The target was a pyridoxamine 5'-phosphate oxidase family protein from Aeromicrobium terrae.

Target sequence: MGRMIPTTRSPGVSTMSSIPEHRCWRLLSTTTVGRLAFATDDGIVILPVNFIELDRRIYVRTEPGSTIASLSEGFDDVAFEVDYHDDLNQSGWNVLVKCTARVAGITEAERALRSTGRLGPWAPGERPLMIVLTPRQISGRKVAMRRSPRRTPSIIDADVAGPLPSDPS

Starting nanobody, numbered sequentially along the chain: QVQLQESGGGLVQAGGSLRLSCVASGRSIEDMVGVWFRQAPGKERKFVAAIEGDKTLYAESVKGRFTISRDNAKNTVHLQMNSLKPEDTAVYYCHSYDPDTDDQYWGKGTQVTVSS

This is the structural model for those sequences.
């Protein structure tokens, strides 16, 4: 049972800090929607996508003939991003993954779909087209309000909502 | 050097059949995913079919008409195309990749033209 009611503390200074890689991966596992960015003949596109993270690879379901399906050709330079923000507390975080992309192998795509537990069985020959994003680099940033001039993290930083716990070591 | 060479394209009347072949050299394809794509004039390249081991995957528009297969002894992936339609007219590209290393290879493409 929580005893703290910290929302009326004095205004602090917003800070931005890096998120360690293992926490970035944990943040990705807490959501199912992200943003995918890549170059096309008509310029850079950014599209919202449902995704599955499994074993530090990112899987995106797509339809043949869609803009996202063009990634099945193999792209060296694709960006994937998830974020959360809380406008009331002026806090939030994002995770950026710089990736290569290709059509997912059939076995790995089946594993990813089954890992969600929410997808029903597929009829023979009705497997969806999946794109796998293989990360080259992952980074995260967070913004939190701080109340003290000293640089000791506070409980207020941990109250930045969203689905994320503090990093366990 | 890994190279993929397509063959078997050409001109065919609607309702006809063609068999495309993609011969790989420089590396065994047995543990790779084999894929066919196609690109109609002025359109983006689109997925057609894939094979990994004994498993296959097809685009909805070709399901039941096309069959992807592999001959590991000849290091070749095939696409048997039956009941061809004018909408199947495209350059067909062979693609292979190693799902463990992400090594990827492309052929130069072969033209398929289906006339009414």
């Amino acid at each position: 049972m929580g005893r703290m009611i910290p929302t009326t503390r004095s205004p602090g200074v917003s800070t931005m800090s890096s998120i360690p890689e293992h926490r970035c991966w944990r943040l990705l596992s807490t959501t199912t929607v992200g943003r995918l960015a890549f170059a096309t003949d008509d310029g850079i596109v950014i599209l919202p996508v449902n995704f599955i993270e499994l074993d530090r690879r990112i899987y995106v379901r797509t339809e043949p003939g869609s803009t996202i399906a063009s990634l099945s050709e193999g792209f060296d330079d694709v960006a994937f991003e998830v974020d959360y923000h809380d406008d009331l507390n002026q806090s939030g975080w994002n995770v950026l993954v710089k990736c290569t992309a290709r059509v997912a192998g059939i076995t790995e795509a089946e594993r990813a779909l089954r890992s969600t537990g929410r997808l029903g069985p597929w009829a023979p020959g009705e497997r969806p087209l999946m794109i796998v994003l293989t990360p080259r680099q992952i980074s995260g940033r967070k913004v939190a309000m701080r109340r003290s001039p000293r640089r000791t993290p506070s409980i207020i930083d941990a109250d930045v909502a969203g689905p994320l716990p503090s990093d366990p070591s | 050097q890994v190279q993929l060479q397509e063959s078997g394209g050409g001109l065919v009347q609607a309702g006809g059949s063609l068999r495309l072949s993609c011969v790989a050299s420089g590396r065994s394809i047995e543990d790779m995913v084999g894929v066919w794509f196609r690109q109609a004039p002025g359109k983006e390249r689109k997925f057609v079919a894939a094979i990994e081991g004994d498993k296959t995957l097809y685009a909805e528009s070709v399901k039941g008409r096309f069959t992807i297969s592999r001959d590991n002894a000849k290091n070749t992936v095939h696409l048997q195309m039956n009941s061809l339609k004018p909408e199947d007219t495209a350059v067909y590209y062979c693609h292979s990749y190693d799902p463990d290393t992400d090594d990827q290879y492309w052929g130069k493409g072969t033209q398929v033209t289906v006339s009414s």

All structures and effects described here were computed, and none was measured in an experiment.

## Round 1: L57->P and D102->V

The starting nanobody served as the first reference. Its L57, in CDR2, lay against target I106 and R127, while its D102, in CDR3, formed salt bridges with target R57 and R102 and a hydrogen bond with T134.

The double swap ranked lower and could not be placed reliably on the target. Proline may have distorted CDR2, or valine may have cost useful polar contacts.

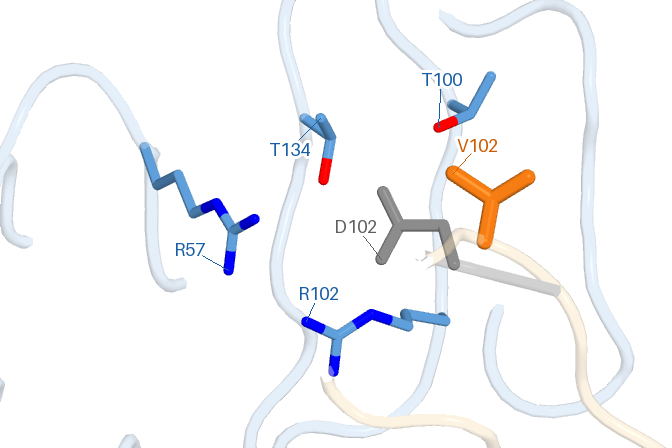
D102->V beside target R57, T100, R102 and T134, with the old side chain gray, the new one orange and target residues blue. Dashes in these pictures mark polar contacts in a single prediction; the text goes by what most predictions agree on, which may be fewer bonds.

## Round 2: Y97->D

Y97 in CDR3 rested against target R102 and V103, hydrogen bonding to R102 and the backbone of V103, A104 and G105.

With aspartate there, predicted binding was essentially unchanged, and the reference stayed. The nanobody sat differently, however, with D97 forming salt bridges to target R23 and R26 and a hydrogen bond to H22. The tie therefore did not show that aspartate suited the original site.

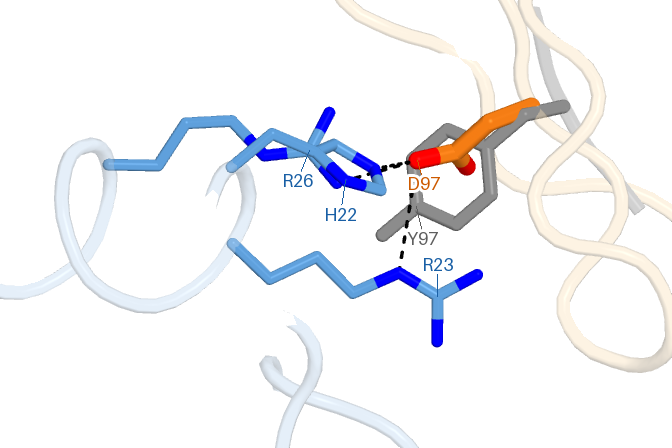
Y97->D near target H22, R23 and R26, with the old binder laid onto the new pose.

## Round 3: Q104->D

The binder's Q104, in CDR3, only grazed target E73, G74 and R102.

Aspartate brought a predicted loss and left the binding mode uncertain. Such faint contacts explained little, although repulsion from target E73 was one possibility.

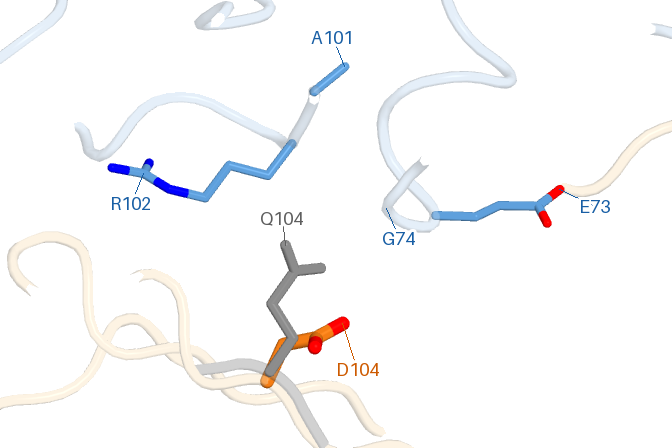
Q104->D with target E73, G74, A101 and R102.

## Round 4: E52->G

E52 in CDR2 leaned on target G105 and I106 and hydrogen bonded to the backbone of I106 and T107, at the start of a helix.

The glycine variant was inferior by the score, with no dependable placement. The first turn of a helix exposes backbone NH groups that suit a carboxylate, so the swap probably removed a well-matched partner.

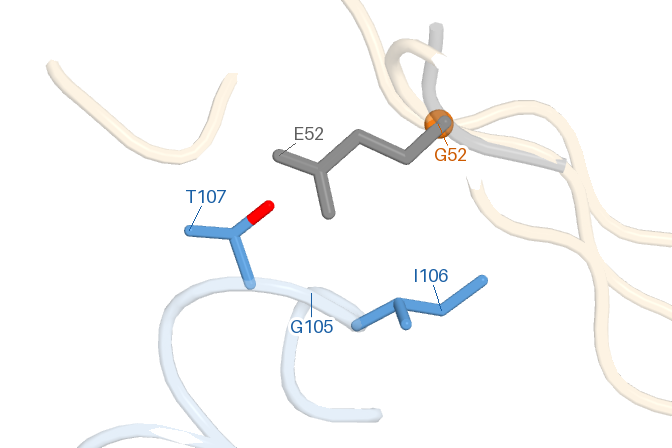
E52->G laid onto the earlier pose, beside target G105, I106 and T107.

## Round 5: E52->F

The same glutamate, bonded to the backbone of target I106 and T107, became phenylalanine.

Predicted binding was reduced, and no clear arrangement emerged. A ring supplied the bulk that glycine lacked, but apparently could not replace the hydrogen bonds.

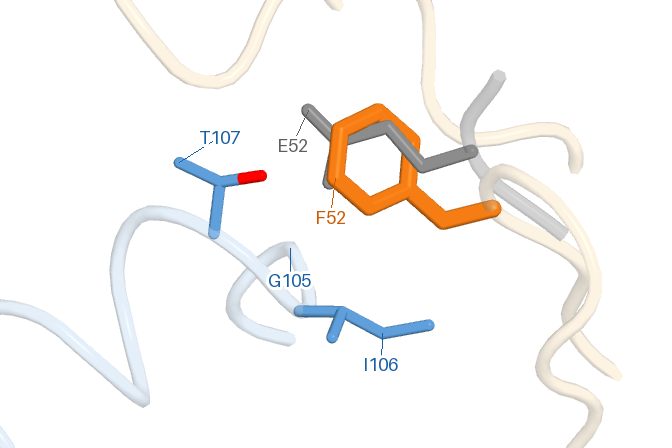
E52->F with target G105, I106 and T107.

## Round 6: V35->P and L57->Y

V35 in CDR1 made only glancing contact with target V103, whereas the binder's L57 sat against target I106 and R127.

Together the swaps ranked lower, without a trustworthy model of the complex. Proline could have strained the nanobody's fold, or tyrosine could have been too large for leucine's place.

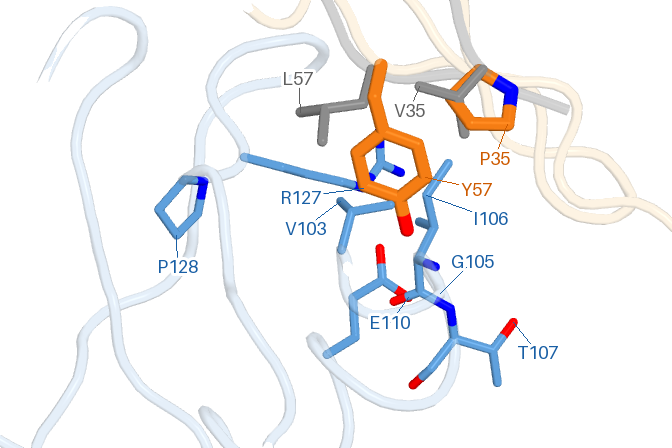
L57->Y and V35->P laid onto the earlier pose, near target V103, I106 and R127.

## Round 7: Y97->G and D102->L

The binder's Y97 lay along target R102 through G105, and its D102 paired with target R57 and R102.

Replacing them with glycine and leucine gave a predicted loss and an unresolved placement. The ring and the salt bridges went at once, so neither could be blamed alone.

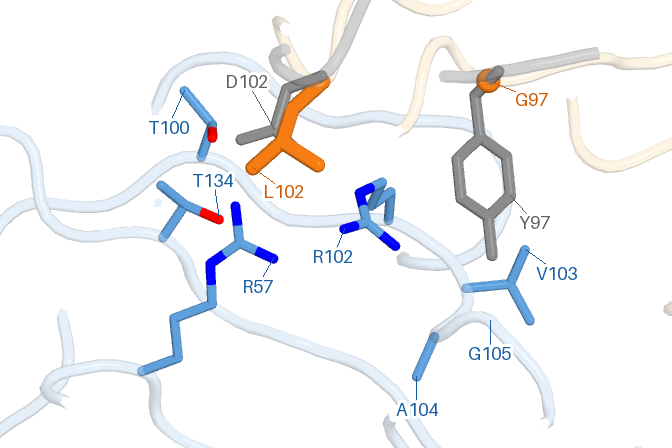
D102->L and Y97->G laid onto the earlier pose, near target R57, R102, V103 and T134.

## Round 8: E52->L

Leucine took the place of the binder's E52, which met the target helix at I106 and T107.

This variant ranked lower and had no convincing position on the target. Leucine is near glutamate in size, so losses with small, medium and large replacements pointed to a need for the polar group.

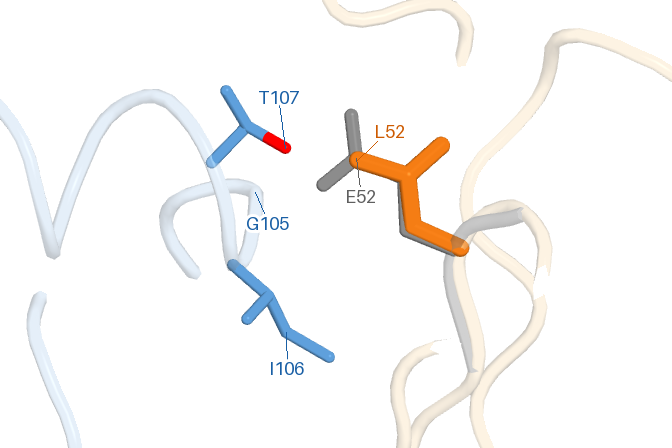
E52->L laid onto the earlier pose, beside target G105, I106 and T107.

## Round 9: Y97->R

The binder's Y97, whose ring touched target R102 and V103, became arginine.

The result was inferior by the score, and its geometry was uncertain. A positive charge beside target R102 was plausibly a poor substitute for a neutral ring.

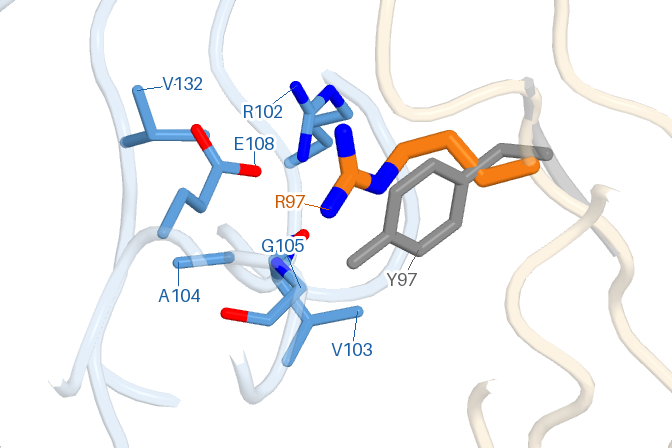
Y97->R laid onto the earlier pose, near target R102 through G105 and E108.

## Round 10: K55->Y

K55 in CDR2 ran alongside target I106 and made a salt bridge with E110.

Tyrosine reduced predicted binding, leaving no reliable complex to inspect. It could offer a nonpolar surface but no charge, so the missing salt bridge was a likely cause.

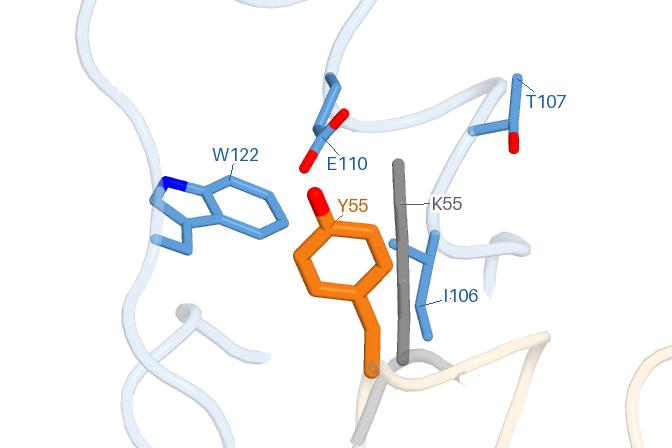
K55->Y with target I106, T107, E110 and W122.

## Round 11: P99->I

P99 in CDR3 used its backbone to hydrogen bond with target R57 and R102.

Isoleucine produced a predicted gain, and this design became the reference. I99 kept the backbone bond to target R57 and added packing against G105 and E108. That extra contact probably outweighed the hydrogen bonds to target R102 lost from binder positions 97 and 99.

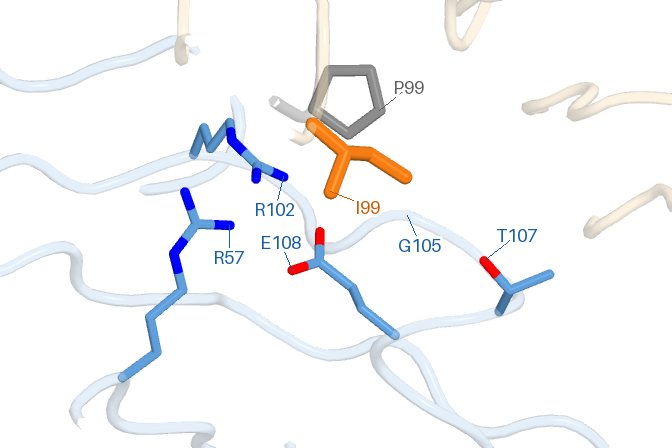
P99->I with target R57, R102, G105 and E108.

## Round 12: Y97->E

In the new reference, the binder's Y97 contacted target R102, V103 and G105 and still bonded to the backbone from V103 to G105.

Glutamate ranked far lower and could not be positioned with confidence. Despite the nearby arginine, this stretch of the target seemed to favor a broad ring over a charge.

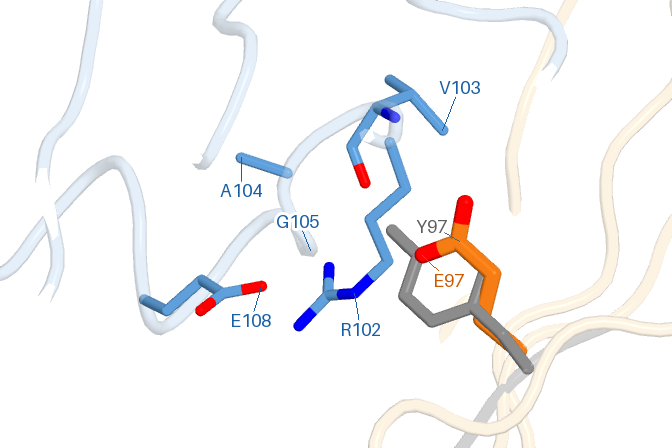
Y97->E laid onto the earlier pose, near target R102 through G105 and E108.

## Round 13: D102->N

The binder's D102 held salt bridges to target R57 and R102, and both touched and hydrogen bonded to T134.

Asparagine was superior by the score and joined I99 in the reference. N102 hydrogen bonded to target T100 and R102 while staying against T134. The salt bridges were evidently dispensable, perhaps because an amide both donates and accepts hydrogen bonds and sheds water more easily.

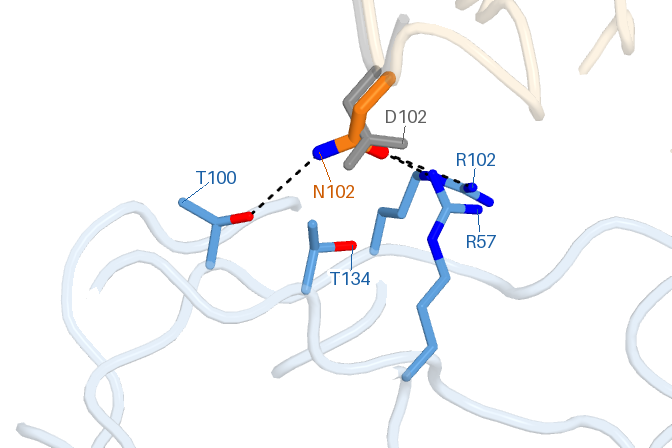
D102->N with target R57, T100, R102 and T134.

## Round 14: I99->E and N102->D

The binder's I99 lay against target G105 and E108, and its N102 bonded to target T100 and R102.

Making both acidic caused a large predicted loss, with no settled binding mode. Restoring aspartate undid the previous gain, but D102 had been tolerated before, suggesting further harm from E99 facing the like charge of target E108.

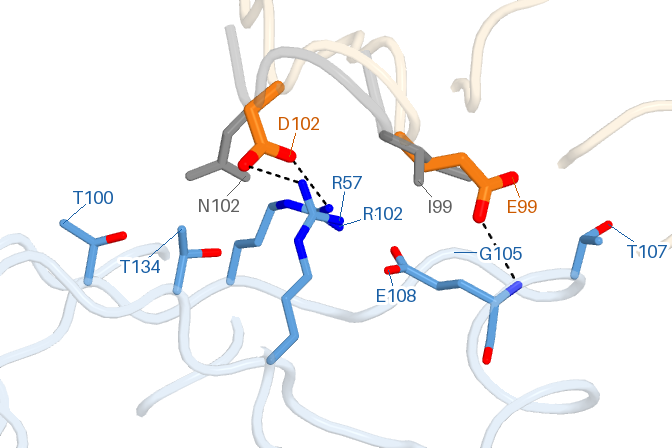
I99->E and N102->D with target R57, T100, R102 and E108.

## Round 15: I99->T

Threonine replaced the binder's I99, which touched target G105 and E108 and bonded through its backbone to R57.

The two designs ranked about level, so isoleucine stayed. T99 retained the contacts with target R57 and E108 but lost G105, suggesting that a smaller branched side chain was enough.

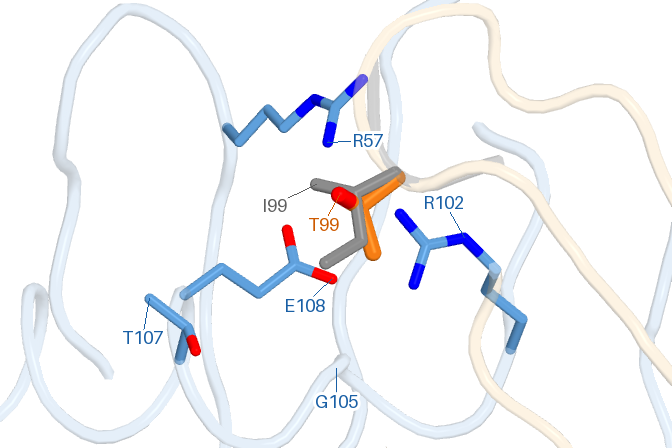
I99->T with target R57, G105 and E108.

## Round 16: Y97->F and D100->R

The binder's Y97 rested on target R102 and G105 and bonded to the backbone from V103 to G105. Its CDR3 neighbor D100 made a backbone hydrogen bond to target R57.

Predicted binding improved, and both swaps entered the reference. F97 lay along target R102, V103, A104 and G105 without tyrosine's hydrogen bonds, while R100 only brushed target R57. Elsewhere, binder R45 gained a salt bridge to target E73, and binder N102 lost its bond to target T100. The ring seemed to matter more than the hydroxyl, though neither swap could be credited separately.

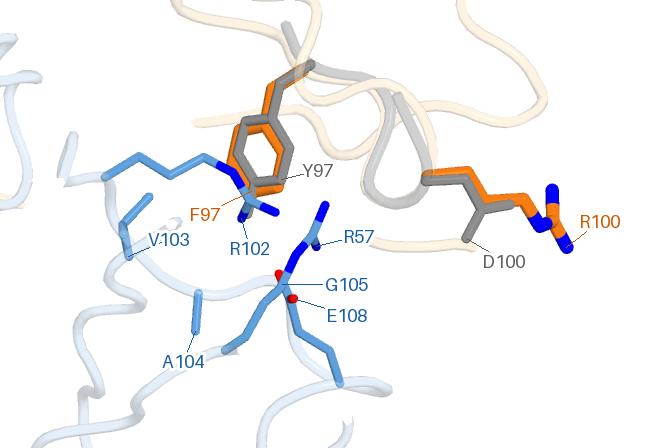
Y97->F and D100->R with target R57 and R102 through G105.

## Round 17: M32->D and I99->T

M32 in CDR1 had no lasting contact with the target, while the binder's I99 met target R57, G105 and E108.

The pair left predicted binding about the same and was not carried forward. T99 again kept its contacts with target R57 and E108, and binder V33 now reached target G105. Binder K55 also no longer sat near the like charge of target R127, with no evident net benefit.

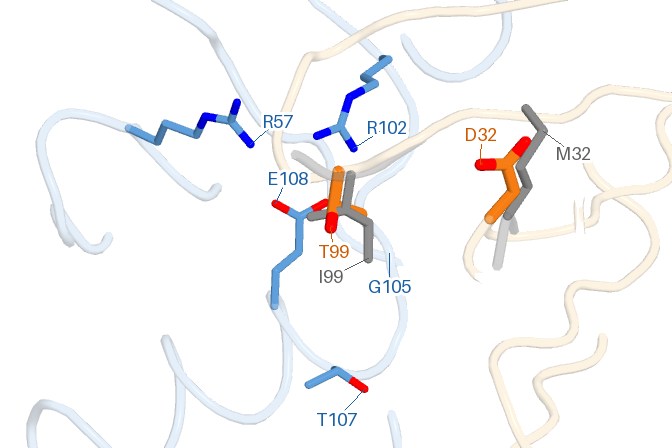
I99->T and M32->D with target R57, G105 and E108.

## The final design

The best design overall came from round 16. It carried Y97->F, P99->I, D100->R and D102->N, all in CDR3, and ranked far higher than the start, with a confidently predicted interface.

Final sequence: QVQLQESGGGLVQAGGSLRLSCVASGRSIEDMVGVWFRQAPGKERKFVAAIEGDKTLYAESVKGRFTISRDNAKNTVHLQMNSLKPEDTAVYYCHSFDIRTNDQYWGKGTQVTVSS

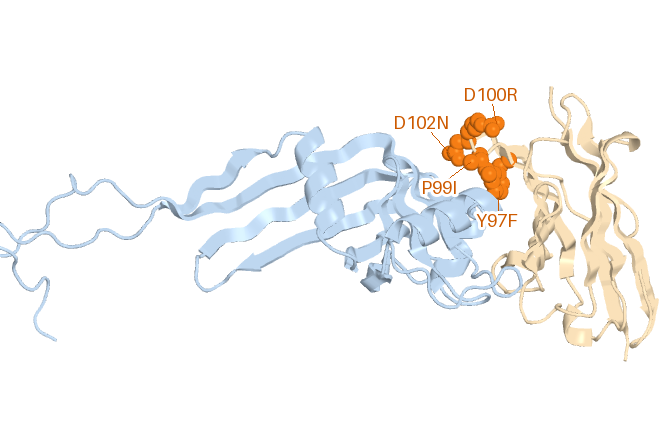
The final complex, with the target pale blue, the binder pale orange and the changed side chains as orange spheres.

## What this target wants

In CDR3, the predictions favored an aromatic ring at binder position 97, lying along target R102 through G105. They preferred isoleucine or threonine at 99, against target E108, and neutral, polar asparagine at 102, beside target R102. The separate value of binder R100 remained unknown.

In CDR2, they favored keeping E52 at the start of the target helix and K55 opposite target E110. Binder L57 supplied nonpolar contact, though it was only changed alongside other swaps. Framework residues F37, R45, F47 and W106 completed the modelled interface around target E73, V103 and L129, but were never varied.

The predictions argued against glycine or hydrophobic residues at binder position 52, tyrosine at 55, aspartate at 104 and, at this binding site, either charge at 97. Evidence from paired swaps also cast doubt on proline at 35 or 57, tyrosine at 57, glutamate at 99 and hydrophobic side chains at 102.